# Antibody variants against an RNA recognition motif

The site on this RNA recognition motif poses a mixed chemical problem. One helix exposes leucine, valine and methionine beside acidic residues, and a polar loop and strand lie alongside. An antibody Fv must cover the nonpolar surface without leaving buried polar groups unpaired. Every structure here, and every gain, loss or lack of change, is computed rather than measured.

Target sequence: MVKIFVGGLRPDVSELDLVMYISLYAQVNTIKVVRDKVTKRCKGYAFLEMASQAEAEKAVSMLNGETFSGQVLNIKISEEPAPAPKPYVKASKPYENRRPRS

Starting Fv: VH: QVELVQSGAEVKKPGESLKISCKGSGYTSPINFIGWVRQAPGKGLEWMGIILLEESNARYSPSFQGQVTISADKSISTAYLQWSSLKASDTAMYYCARVPVNTYSYYLDYWGQGTLVTVSS VL: DIALTQPASVSGSPGQSITISCTGTSSDVGDPYSVSWYQQHPGKAPKLMIYEVSKRPSGVSNRFSGSKSGNTASLTISGLQAEDEADYYCSSRNPGTITHVFGGGTKLTVL

Co-folded model of the target and the binder:
Amino acid sequence: MVKIFVGGLRPDVSELDLVMYISLYAQVNTIKVVRDKVTKRCKGYAFLEMASQAEAEKAVSMLNGETFSGQVLNIKISEEPAPAPKPYVKASKPYENRRPRS
Amino acid sequence: QVELVQSGAEVKKPGESLKISCKGSGYTSPINFIGWVRQAPGKGLEWMGIILLEESNARYSPSFQGQVTISADKSISTAYLQWSSLKASDTAMYYCARVPVNTYSYYLDYWGQGTLVTVSS
Amino acid sequence: DIALTQPASVSGSPGQSITISCTGTSSDVGDPYSVSWYQQHPGKAPKLMIYEVSKRPSGVSNRFSGSKSGNTASLTISGLQAEDEADYYCSSRNPGTITHVFGGGTKLTVL
């Protein structure tokens, strides 16, 4: 799995809304929205684990610089230490059926 | 193979609370959405809302915002639909259904069998 | 937001083809590309028949087909059979608000 950084998020962002948006373009396996432990508001960024390097690259190429909920997304691939593997990833939909929204 | 099994039929009185369940099995994705659909007797299907099971994030149709609570327990792959105070107008069949995560189109591919809720004095 | 209009009823004879329409009332907030169709027999849960406008899940007969023109989606059932008698619902999503909407449903009678 490949980790991406997603910045440019509103303080009131939800994990549900973000996953549903990014999933239009690339297969997401996990999400972590970084939140203030007291207020629970988003600190402006999240980390997602993508199904593969190819899916991570699609997310960056399709979505970096795009607008989400009125703010411009900053998306880049993160390096992370090799995880303990038990990845099982369902095959995604055929890519040609995907349609970006602006 | 994905299967959604709902809790059994309920007969309640107005003002009582209720929590019904939808237990999933056979998921092949680590992220799963479960939607809730209401069908009043002799009426059509109504979208109630959706939950991201793993994060317990819910989003409601405007008609149901503040009327019900959608929640989840990811440790047992179960979504819940809950009322704090039932009304006679809550009498309906309630379905849960899965929304595939990696879909360009937002559709309901697996359905629970339904839970009939009857609210009468 | 999105409102989906279907005829209340349609009918046909065995062997005929029928078409059920589903029209969106707001193109600004809807994504008509995400239309799906559900069949519901009395007392049963709905069953997905068509997704992404025109795709059939495994196990759905090729007598069922879907199409779209502008803001109107259509479900066509060819070679009509008695077991096709059921209620049919279209649905779509609103990508702007991440909501889902069903049409009012169409009762299909096979005469």

Numbering is sequential along each chain, not by an antibody scheme. Each mutant is made from and compared with the working design, the best ranked so far.

## Heavy-chain Ile31Val and light-chain Ile98Leu

Heavy-chain Ile31, in CDR-H1, rests against target Val19, Val28, Asn29 and Thr30, while light-chain Ile98, in CDR-L3, covers target Leu16 and Met20. Changing them to valine and leucine is expected to hurt. The mutant cannot be placed reliably on the target, and neither mutation can be blamed alone.

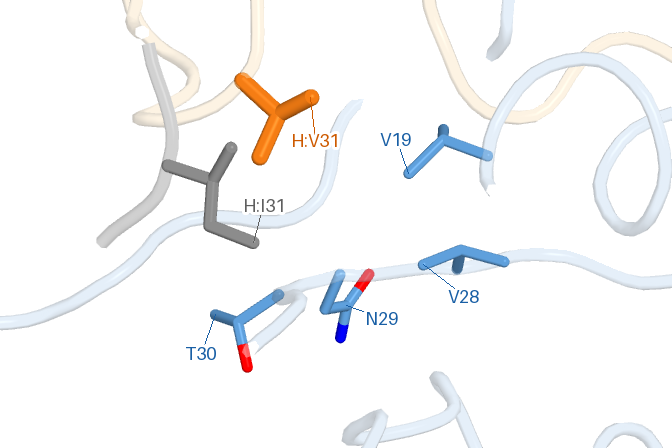
Heavy-chain Ile31Val, with the old side chain gray, the new one orange, and target Val19, Val28, Asn29 and Thr30 blue. The close-ups each come from a single predicted structure, whose polar contacts are dashed; the text goes by what most predictions agree on, which may be fewer bonds.

## Heavy-chain Glu55Arg and Tyr104Asp

Heavy-chain Glu55, in CDR-H2, lies against the like-charged target Glu15, and heavy-chain Tyr104, in CDR-H3, meets target Leu24 and Arg98. Substituting arginine and aspartate is predicted to diminish binding. Both new charges look complementary, but no dependable geometry emerges to explain the result.

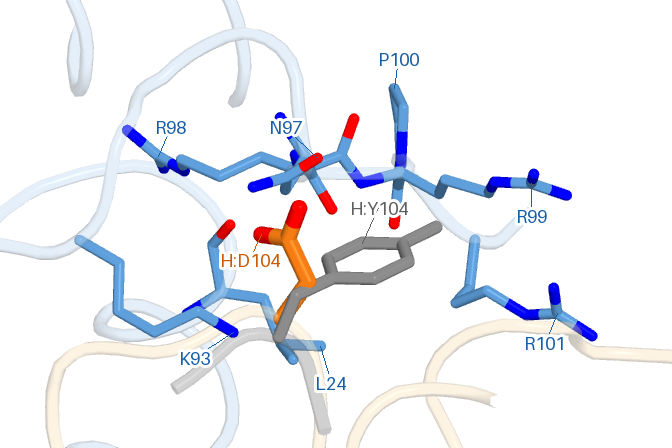
Heavy-chain Tyr104Asp, overlaid on the working design's pose, near target Leu24, Arg98 and Arg99.

## Heavy-chain Asn57Arg, Ala58Met and Thr103Asp

Heavy-chain Asn57 hydrogen-bonds to the backbone of target Glu15 and Leu16, while heavy-chain Ala58 and Thr103 graze target Leu16 and Leu24, respectively. The triple mutation is predicted to be damaging. Its contacts are uncertain, though losing those backbone bonds is one possible cause.

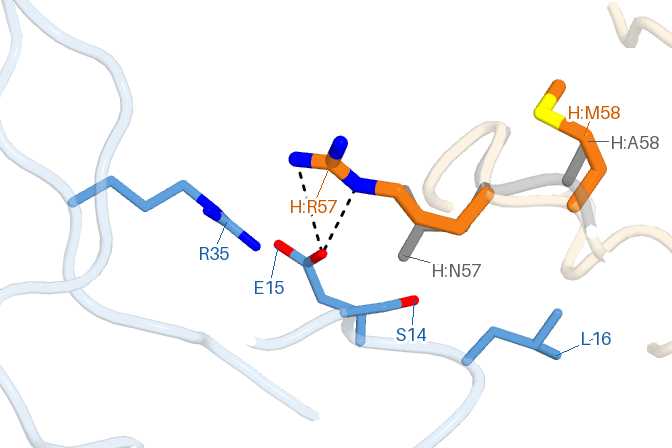
Heavy-chain Asn57Arg and Ala58Met with target Ser14, Glu15, Leu16 and Arg35.

## Heavy-chain Val101Ile

Heavy-chain Val101, in CDR-H3, only just reaches target Val19 and Ser23. Enlarging it to isoleucine is expected to hurt in this background. The modelled complex is too uncertain to show why.

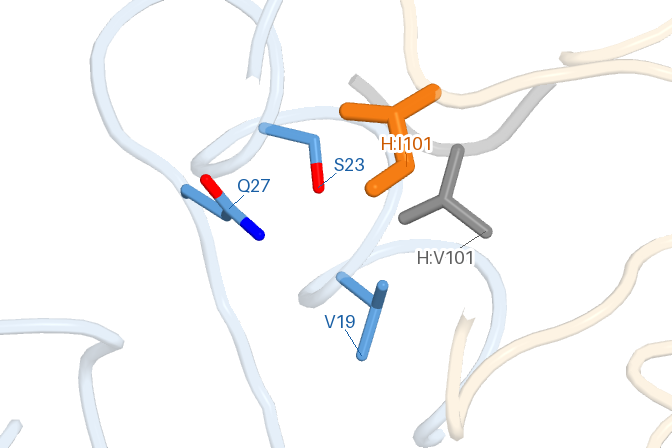
Heavy-chain Val101Ile, overlaid on the working design's pose, near target Val19, Ser23 and Gln27.

## Heavy-chain Ile31Val, Ala58Ser and Tyr104Trp

This mutant alters heavy-chain Ile31, which contacts target Val19 and Val28 through Thr30, heavy-chain Ala58 at the edge of target Leu16, and heavy-chain Tyr104 against target Leu24 and Arg98. Together the mutations are predicted to diminish binding. No trustworthy placement results, and their effects cannot be separated.

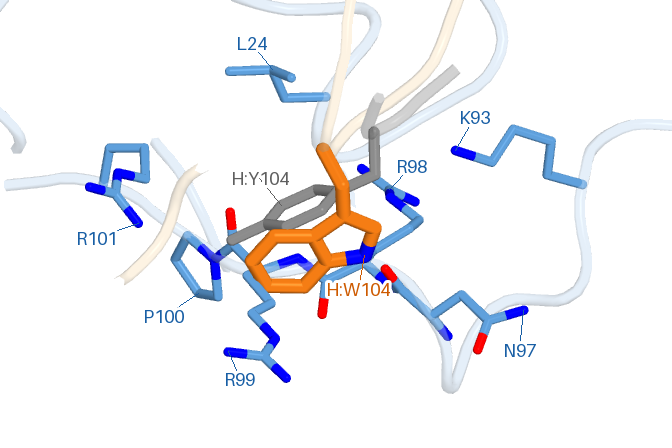
Heavy-chain Tyr104Trp, overlaid on the working design's pose, near target Leu24, Arg98 and Arg99.

## Heavy-chain Asn57His

Histidine replaces heavy-chain Asn57, the partner of the target backbone at Glu15 and Leu16. The mutation is predicted to be damaging, so the starting Fv remains the working design. The new contacts are unresolved, but a rigid ring may be unable to reproduce an amide's hydrogen-bond geometry.

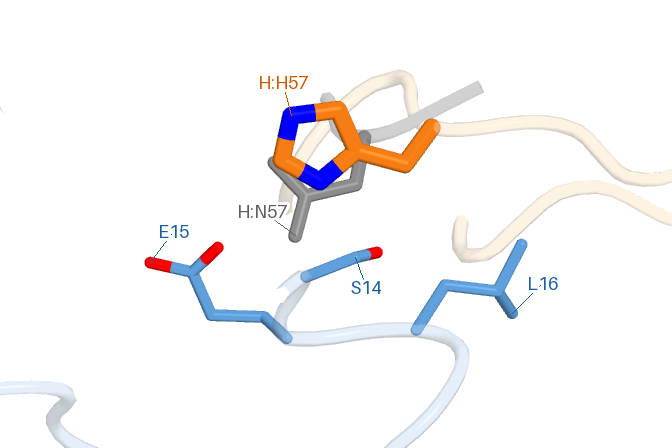
Heavy-chain Asn57His beside target Ser14, Glu15 and Leu16.

## Heavy-chain Ile31Leu

Heavy-chain Ile31, against target Val19, Val28, Asn29 and Thr30, becomes its isomer leucine. This is expected to help, and the mutant becomes the working design. Leucine keeps those contacts except Val28, and the Fv settles into a different position. Moving the branch away from the backbone may allow a better overall fit.

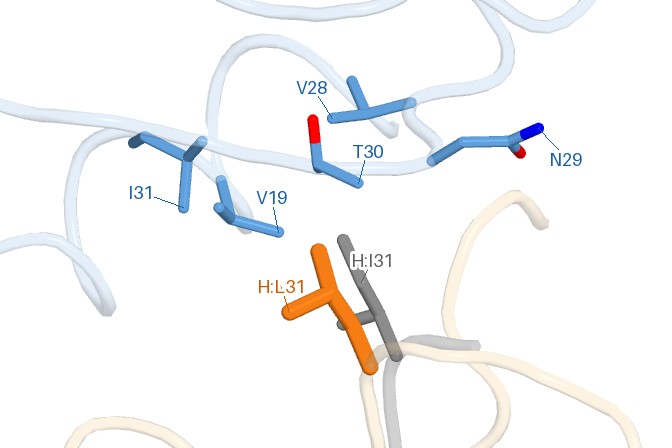
Heavy-chain Ile31Leu with target Val19 and Val28 through Ile31.

## Heavy-chain Tyr104Lys

Heavy-chain Tyr104 now leans on target Leu24. Lysine is predicted to be tolerated, with no clear gain, and is not carried forward. The Fv repositions and the lysine merely brushes Leu24, suggesting that the aromatic contact is dispensable.

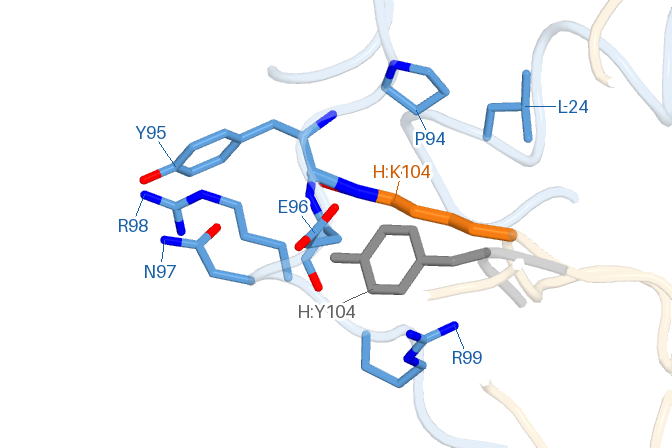
Heavy-chain Tyr104Lys near target Leu24, Glu96 and Arg98, with the earlier binder overlaid on the mutant's pose.

## Heavy-chain Leu52Trp and Glu55Arg

In CDR-H2, heavy-chain Leu52 sits against target Glu15 and Leu16, and heavy-chain Glu55 adjoins the same glutamate. Introducing tryptophan and arginine is predicted to diminish binding sharply. No reliable arrangement is found. Two bulky residues may crowd the start of the helix, though neither is tested alone.

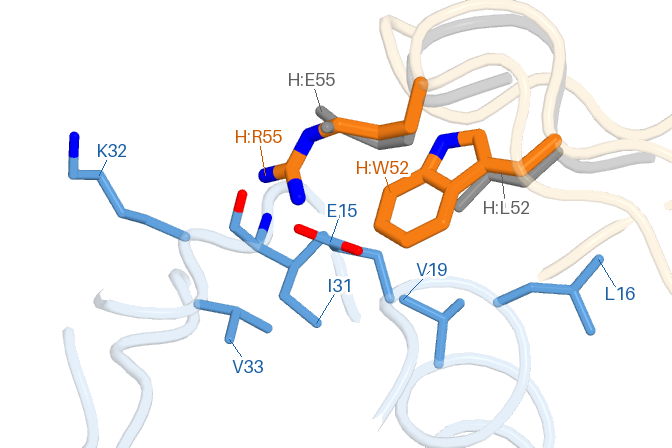
Heavy-chain Leu52Trp and Glu55Arg, overlaid on the working design's pose, near target Glu15, Leu16 and Val19.

## Heavy-chain Tyr106Ile

Heavy-chain Tyr106, in CDR-H3, lies over target Met20. Isoleucine here is expected to hurt. It still reaches Met20, but the Fv moves: heavy-chain Pro30 leaves target Asn29, heavy-chain Leu31 leaves target Val19, and heavy-chain Asn102 loses its hydrogen bond to the target Val28 backbone. The tyrosine probably helps orient the wider interface.

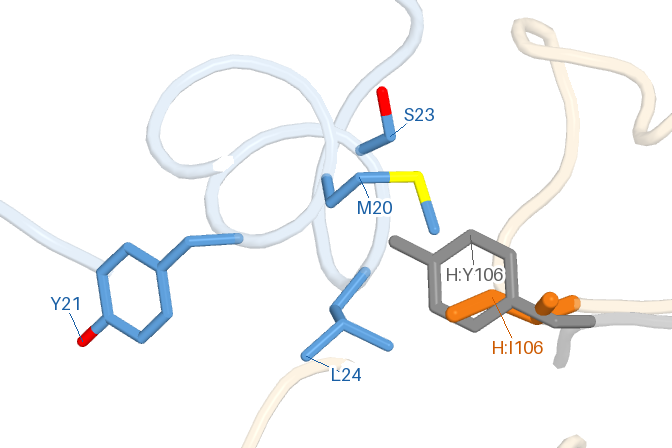
Heavy-chain Tyr106Ile with target Met20, Tyr21, Ser23 and Leu24.

## Heavy-chain Tyr104Lys with light-chain Arg93Tyr and His100Phe

Heavy-chain Tyr104 contacts target Leu24, which light-chain Arg93 in CDR-L3 only skims, and light-chain His100 has no consistent target partner. The three mutations are predicted to boost binding greatly, and all enter the working design.

Light-chain Tyr93 now meets target Met20, heavy-chain Lys104 grazes target Leu24, and light-chain Phe100 makes no lasting target contact. Heavy-chain Ile50 gains target Leu16, while heavy-chain Leu31 loses target Thr30. Since the lysine alone is neutral, the gain probably depends on one or both light-chain mutations. An aromatic ring should suit methionine's nonpolar, polarizable side chain better than arginine does.

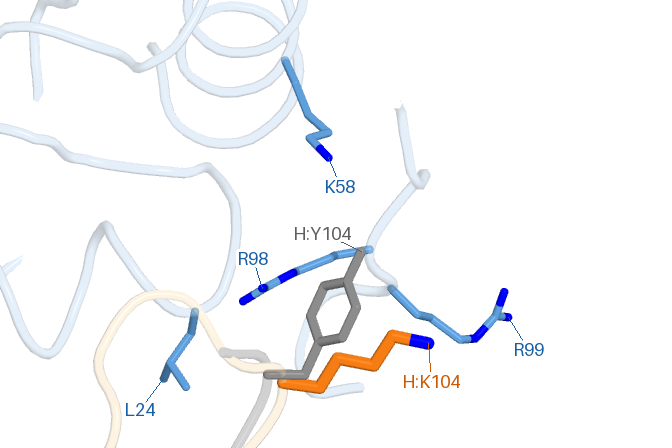
Heavy-chain Tyr104Lys with target Leu24, Lys58, Arg98 and Arg99.

## Heavy-chain Tyr106Glu

Heavy-chain Tyr106 now covers target Met20 and Leu24 and hydrogen-bonds to target Ser23 and the Met20 backbone. Glutamate is predicted to be damaging. It makes only glancing contact with Met20 and Leu24, the Fv is displaced, and heavy-chain Ile50 parts from target Leu16 and Met20. A carboxylate is likely a poor substitute for a ring on this nonpolar patch.

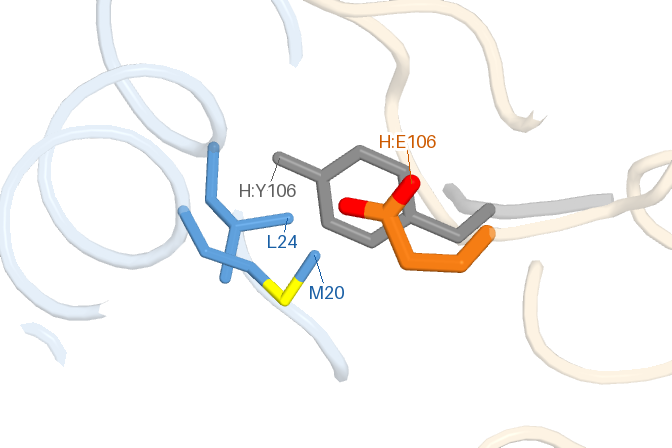
Heavy-chain Tyr106Glu near target Met20 and Leu24, with the earlier binder overlaid on the mutant's pose.

## Light-chain Pro32Ala, Tyr93Phe and Ile98Val

Light-chain Pro32, in CDR-L1, has no regular target contact, light-chain Tyr93 touches target Met20, and light-chain Ile98 touches target Asp17 and Met20. The set is predicted to be tolerated without benefit, leaving the working design unchanged. Light-chain Phe93 and Val98 both retain Met20, although the Asp17 contact goes and heavy-chain Ile50 loses target Leu16 and Met20. The tyrosine hydroxyl appears unnecessary here.

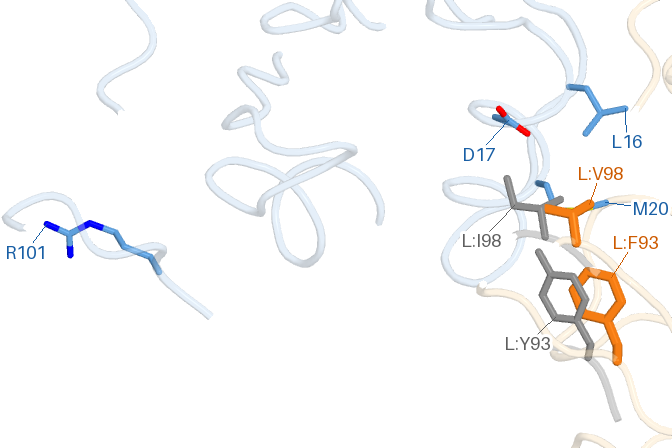
Light-chain Ile98Val and Tyr93Phe with target Leu16, Asp17 and Met20.

## Heavy-chain Asn57Trp, Asn102Phe and Thr103Ile

Heavy-chain Asn57 hydrogen-bonds to target Glu15 and the backbone of Glu15 and Leu16. Heavy-chain Asn102 contacts target Gln27 and bonds to the target Val28 backbone, while heavy-chain Thr103 skims target Ser23 and Leu24. Making all three more hydrophobic is expected to hurt badly.

In the reoriented complex, heavy-chain Trp57 still bonds to target Glu15, heavy-chain Phe102 keeps target Gln27, and heavy-chain Ile103 meets target Tyr25 through Gln27. However, both asparagines' bonds to the backbone vanish, as does the bond from heavy-chain Tyr106 to target Ser23. Added nonpolar contact apparently cannot repay those losses.

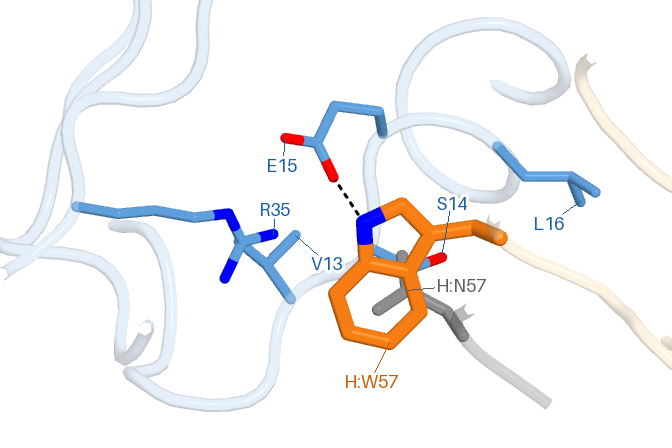
Heavy-chain Asn57Trp with target Ser14, Glu15, Leu16 and Arg35.

## Heavy-chain Leu31His, Ser105Arg and Tyr106Ile

Heavy-chain Leu31 touches target Val19 and Asn29, heavy-chain Ser105 brushes target Leu24, and heavy-chain Tyr106 engages target Met20, Ser23 and Leu24. Replacing the three is predicted to be severely damaging. The new contacts cannot be assigned. Heavy-chain Tyr106Ile, unfavorable alone in an earlier background, plausibly contributes.

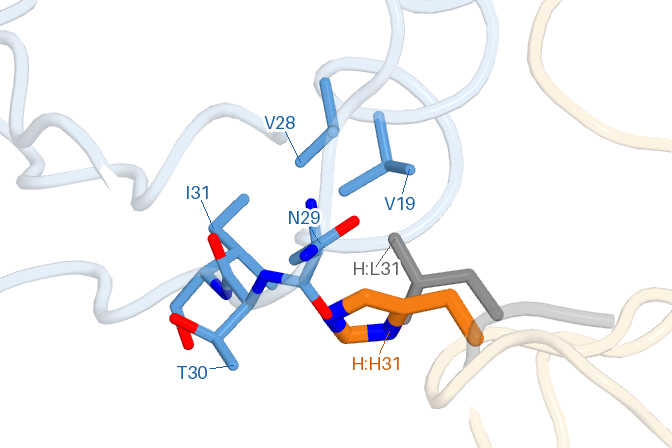
Heavy-chain Leu31His with target Val19 and Val28 through Ile31.

## Heavy-chain Val101Ile in the current background

Heavy-chain Val101 now rests against target Val19. Isoleucine is predicted to be advantageous and is carried forward. It reaches target Ser23 as well as Val19, and heavy-chain Leu31 regains target Thr30. The same mutation is unfavorable in the starting Fv, so the intervening changes may have positioned the loop to accommodate the extra carbon.

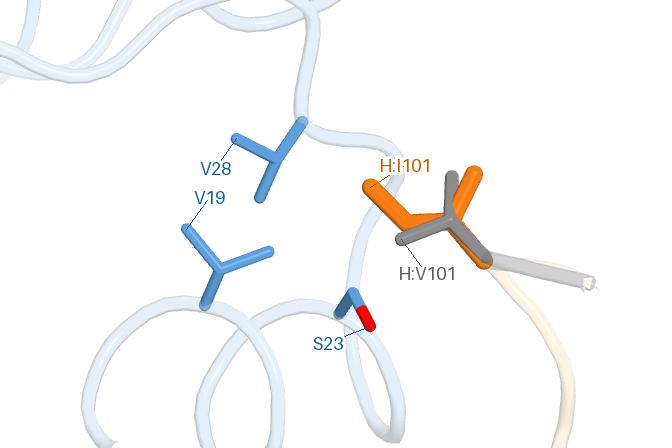
Heavy-chain Val101Ile with target Val19, Ser23 and Val28.

## Heavy-chain Phe33Ile and Asn57Gln

Heavy-chain Phe33, in CDR-H1, spans target Leu16, Val19 and Met20, while heavy-chain Asn57 lies along target Ser14 through Leu16 and hydrogen-bonds to Glu15 and Leu16. The pair of mutations is predicted to boost binding, and both join the working design.

Heavy-chain Ile33 keeps target Leu16 and Met20, and heavy-chain Gln57 preserves the hydrogen bonds. Heavy-chain Pro30 gains target Thr30, but heavy-chain Leu31 and Ile101 lose target Val19, and the latter also loses target Ser23. These contacts do not readily explain the gain, and neither mutation earns sole credit.

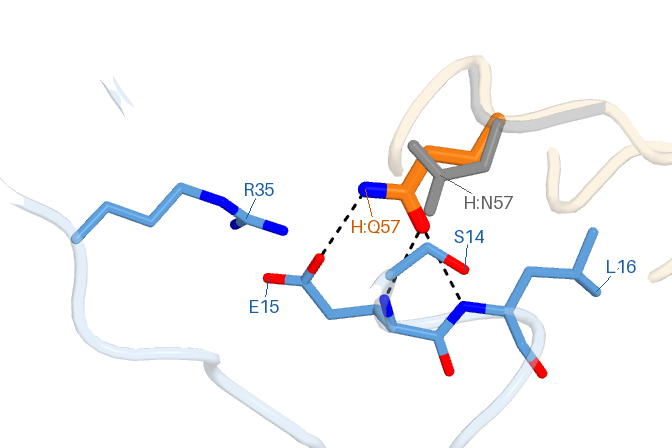
Heavy-chain Asn57Gln near target Ser14, Glu15 and Leu16, with the earlier binder overlaid on the mutant's pose.

## Heavy-chain Asn102Leu and Tyr106Val

Heavy-chain Asn102 hydrogen-bonds to target Ser23 and the Val28 backbone, and heavy-chain Tyr106 bonds to target Ser23 and the Met20 backbone while covering Met20 and Leu24. Aliphatic replacements are expected to hurt substantially. Heavy-chain Leu102 retains only target Gln27, and heavy-chain Val106 only target Met20. The backbone bond between heavy-chain Thr103 and target Ser23 also disappears, and heavy-chain Pro30 leaves target Thr30. Loss of this polar network is the likely cause.

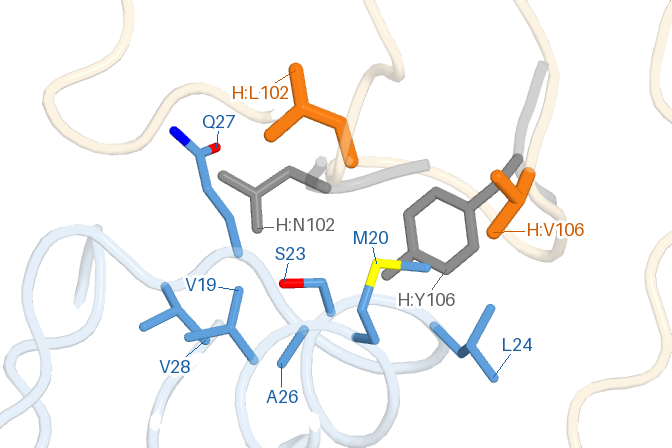
Heavy-chain Asn102Leu and Tyr106Val with target Met20, Ser23, Leu24, Gln27 and Val28.

## The resulting design

The best design overall carries heavy-chain Ile31Leu, Phe33Ile, Asn57Gln, Val101Ile and Tyr104Lys, with light-chain Arg93Tyr and His100Phe. It is predicted to bind far better than the starting Fv, and its interface is modelled with confidence.

Final Fv: VH: QVELVQSGAEVKKPGESLKISCKGSGYTSPLNIIGWVRQAPGKGLEWMGIILLEESQARYSPSFQGQVTISADKSISTAYLQWSSLKASDTAMYYCARVPINTKSYYLDYWGQGTLVTVSS VL: DIALTQPASVSGSPGQSITISCTGTSSDVGDPYSVSWYQQHPGKAPKLMIYEVSKRPSGVSNRFSGSKSGNTASLTISGLQAEDEADYYCSSYNPGTITFVFGGGTKLTVL

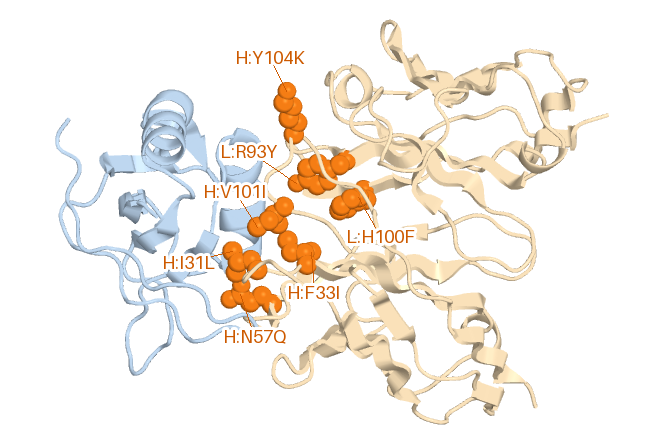
The whole final complex, with the target pale blue, the binder pale orange and side chains that differ from the start as orange spheres.

## What the predictions favor

The predictions favor nonpolar cover for target Leu16 and Met20, supplied by aliphatic residues at heavy-chain 33, 50 and 52 and an aromatic ring at light-chain 93. Heavy-chain Pro30 and Leu31 extend that cover to the target strand around Thr30. Isoleucine at heavy-chain 101 depends on its background, and heavy-chain 104 accepts lysine in place of tyrosine.

Around this patch, they favor hydrogen bonds to the target backbone: an amide side chain at heavy-chain 57 for Glu15 and Leu16, asparagine at heavy-chain 102 for Val28, and tyrosine at heavy-chain 106 for Met20. That tyrosine also bonds to target Ser23 and covers target Leu24. Heavy-chain Arg59 adds a salt bridge to target Asp17, though its importance is untested.

The predictions argue against aliphatic or acidic replacements for heavy-chain Tyr106, and against trading the backbone-binding amides for rings or hydrophobes. Both combinations that put arginine at heavy-chain 55, beside target Glu15, also fare poorly, so an apparent charge match is not enough. This target is expected to reward close nonpolar packing that leaves the hydrogen bonds to its backbone intact.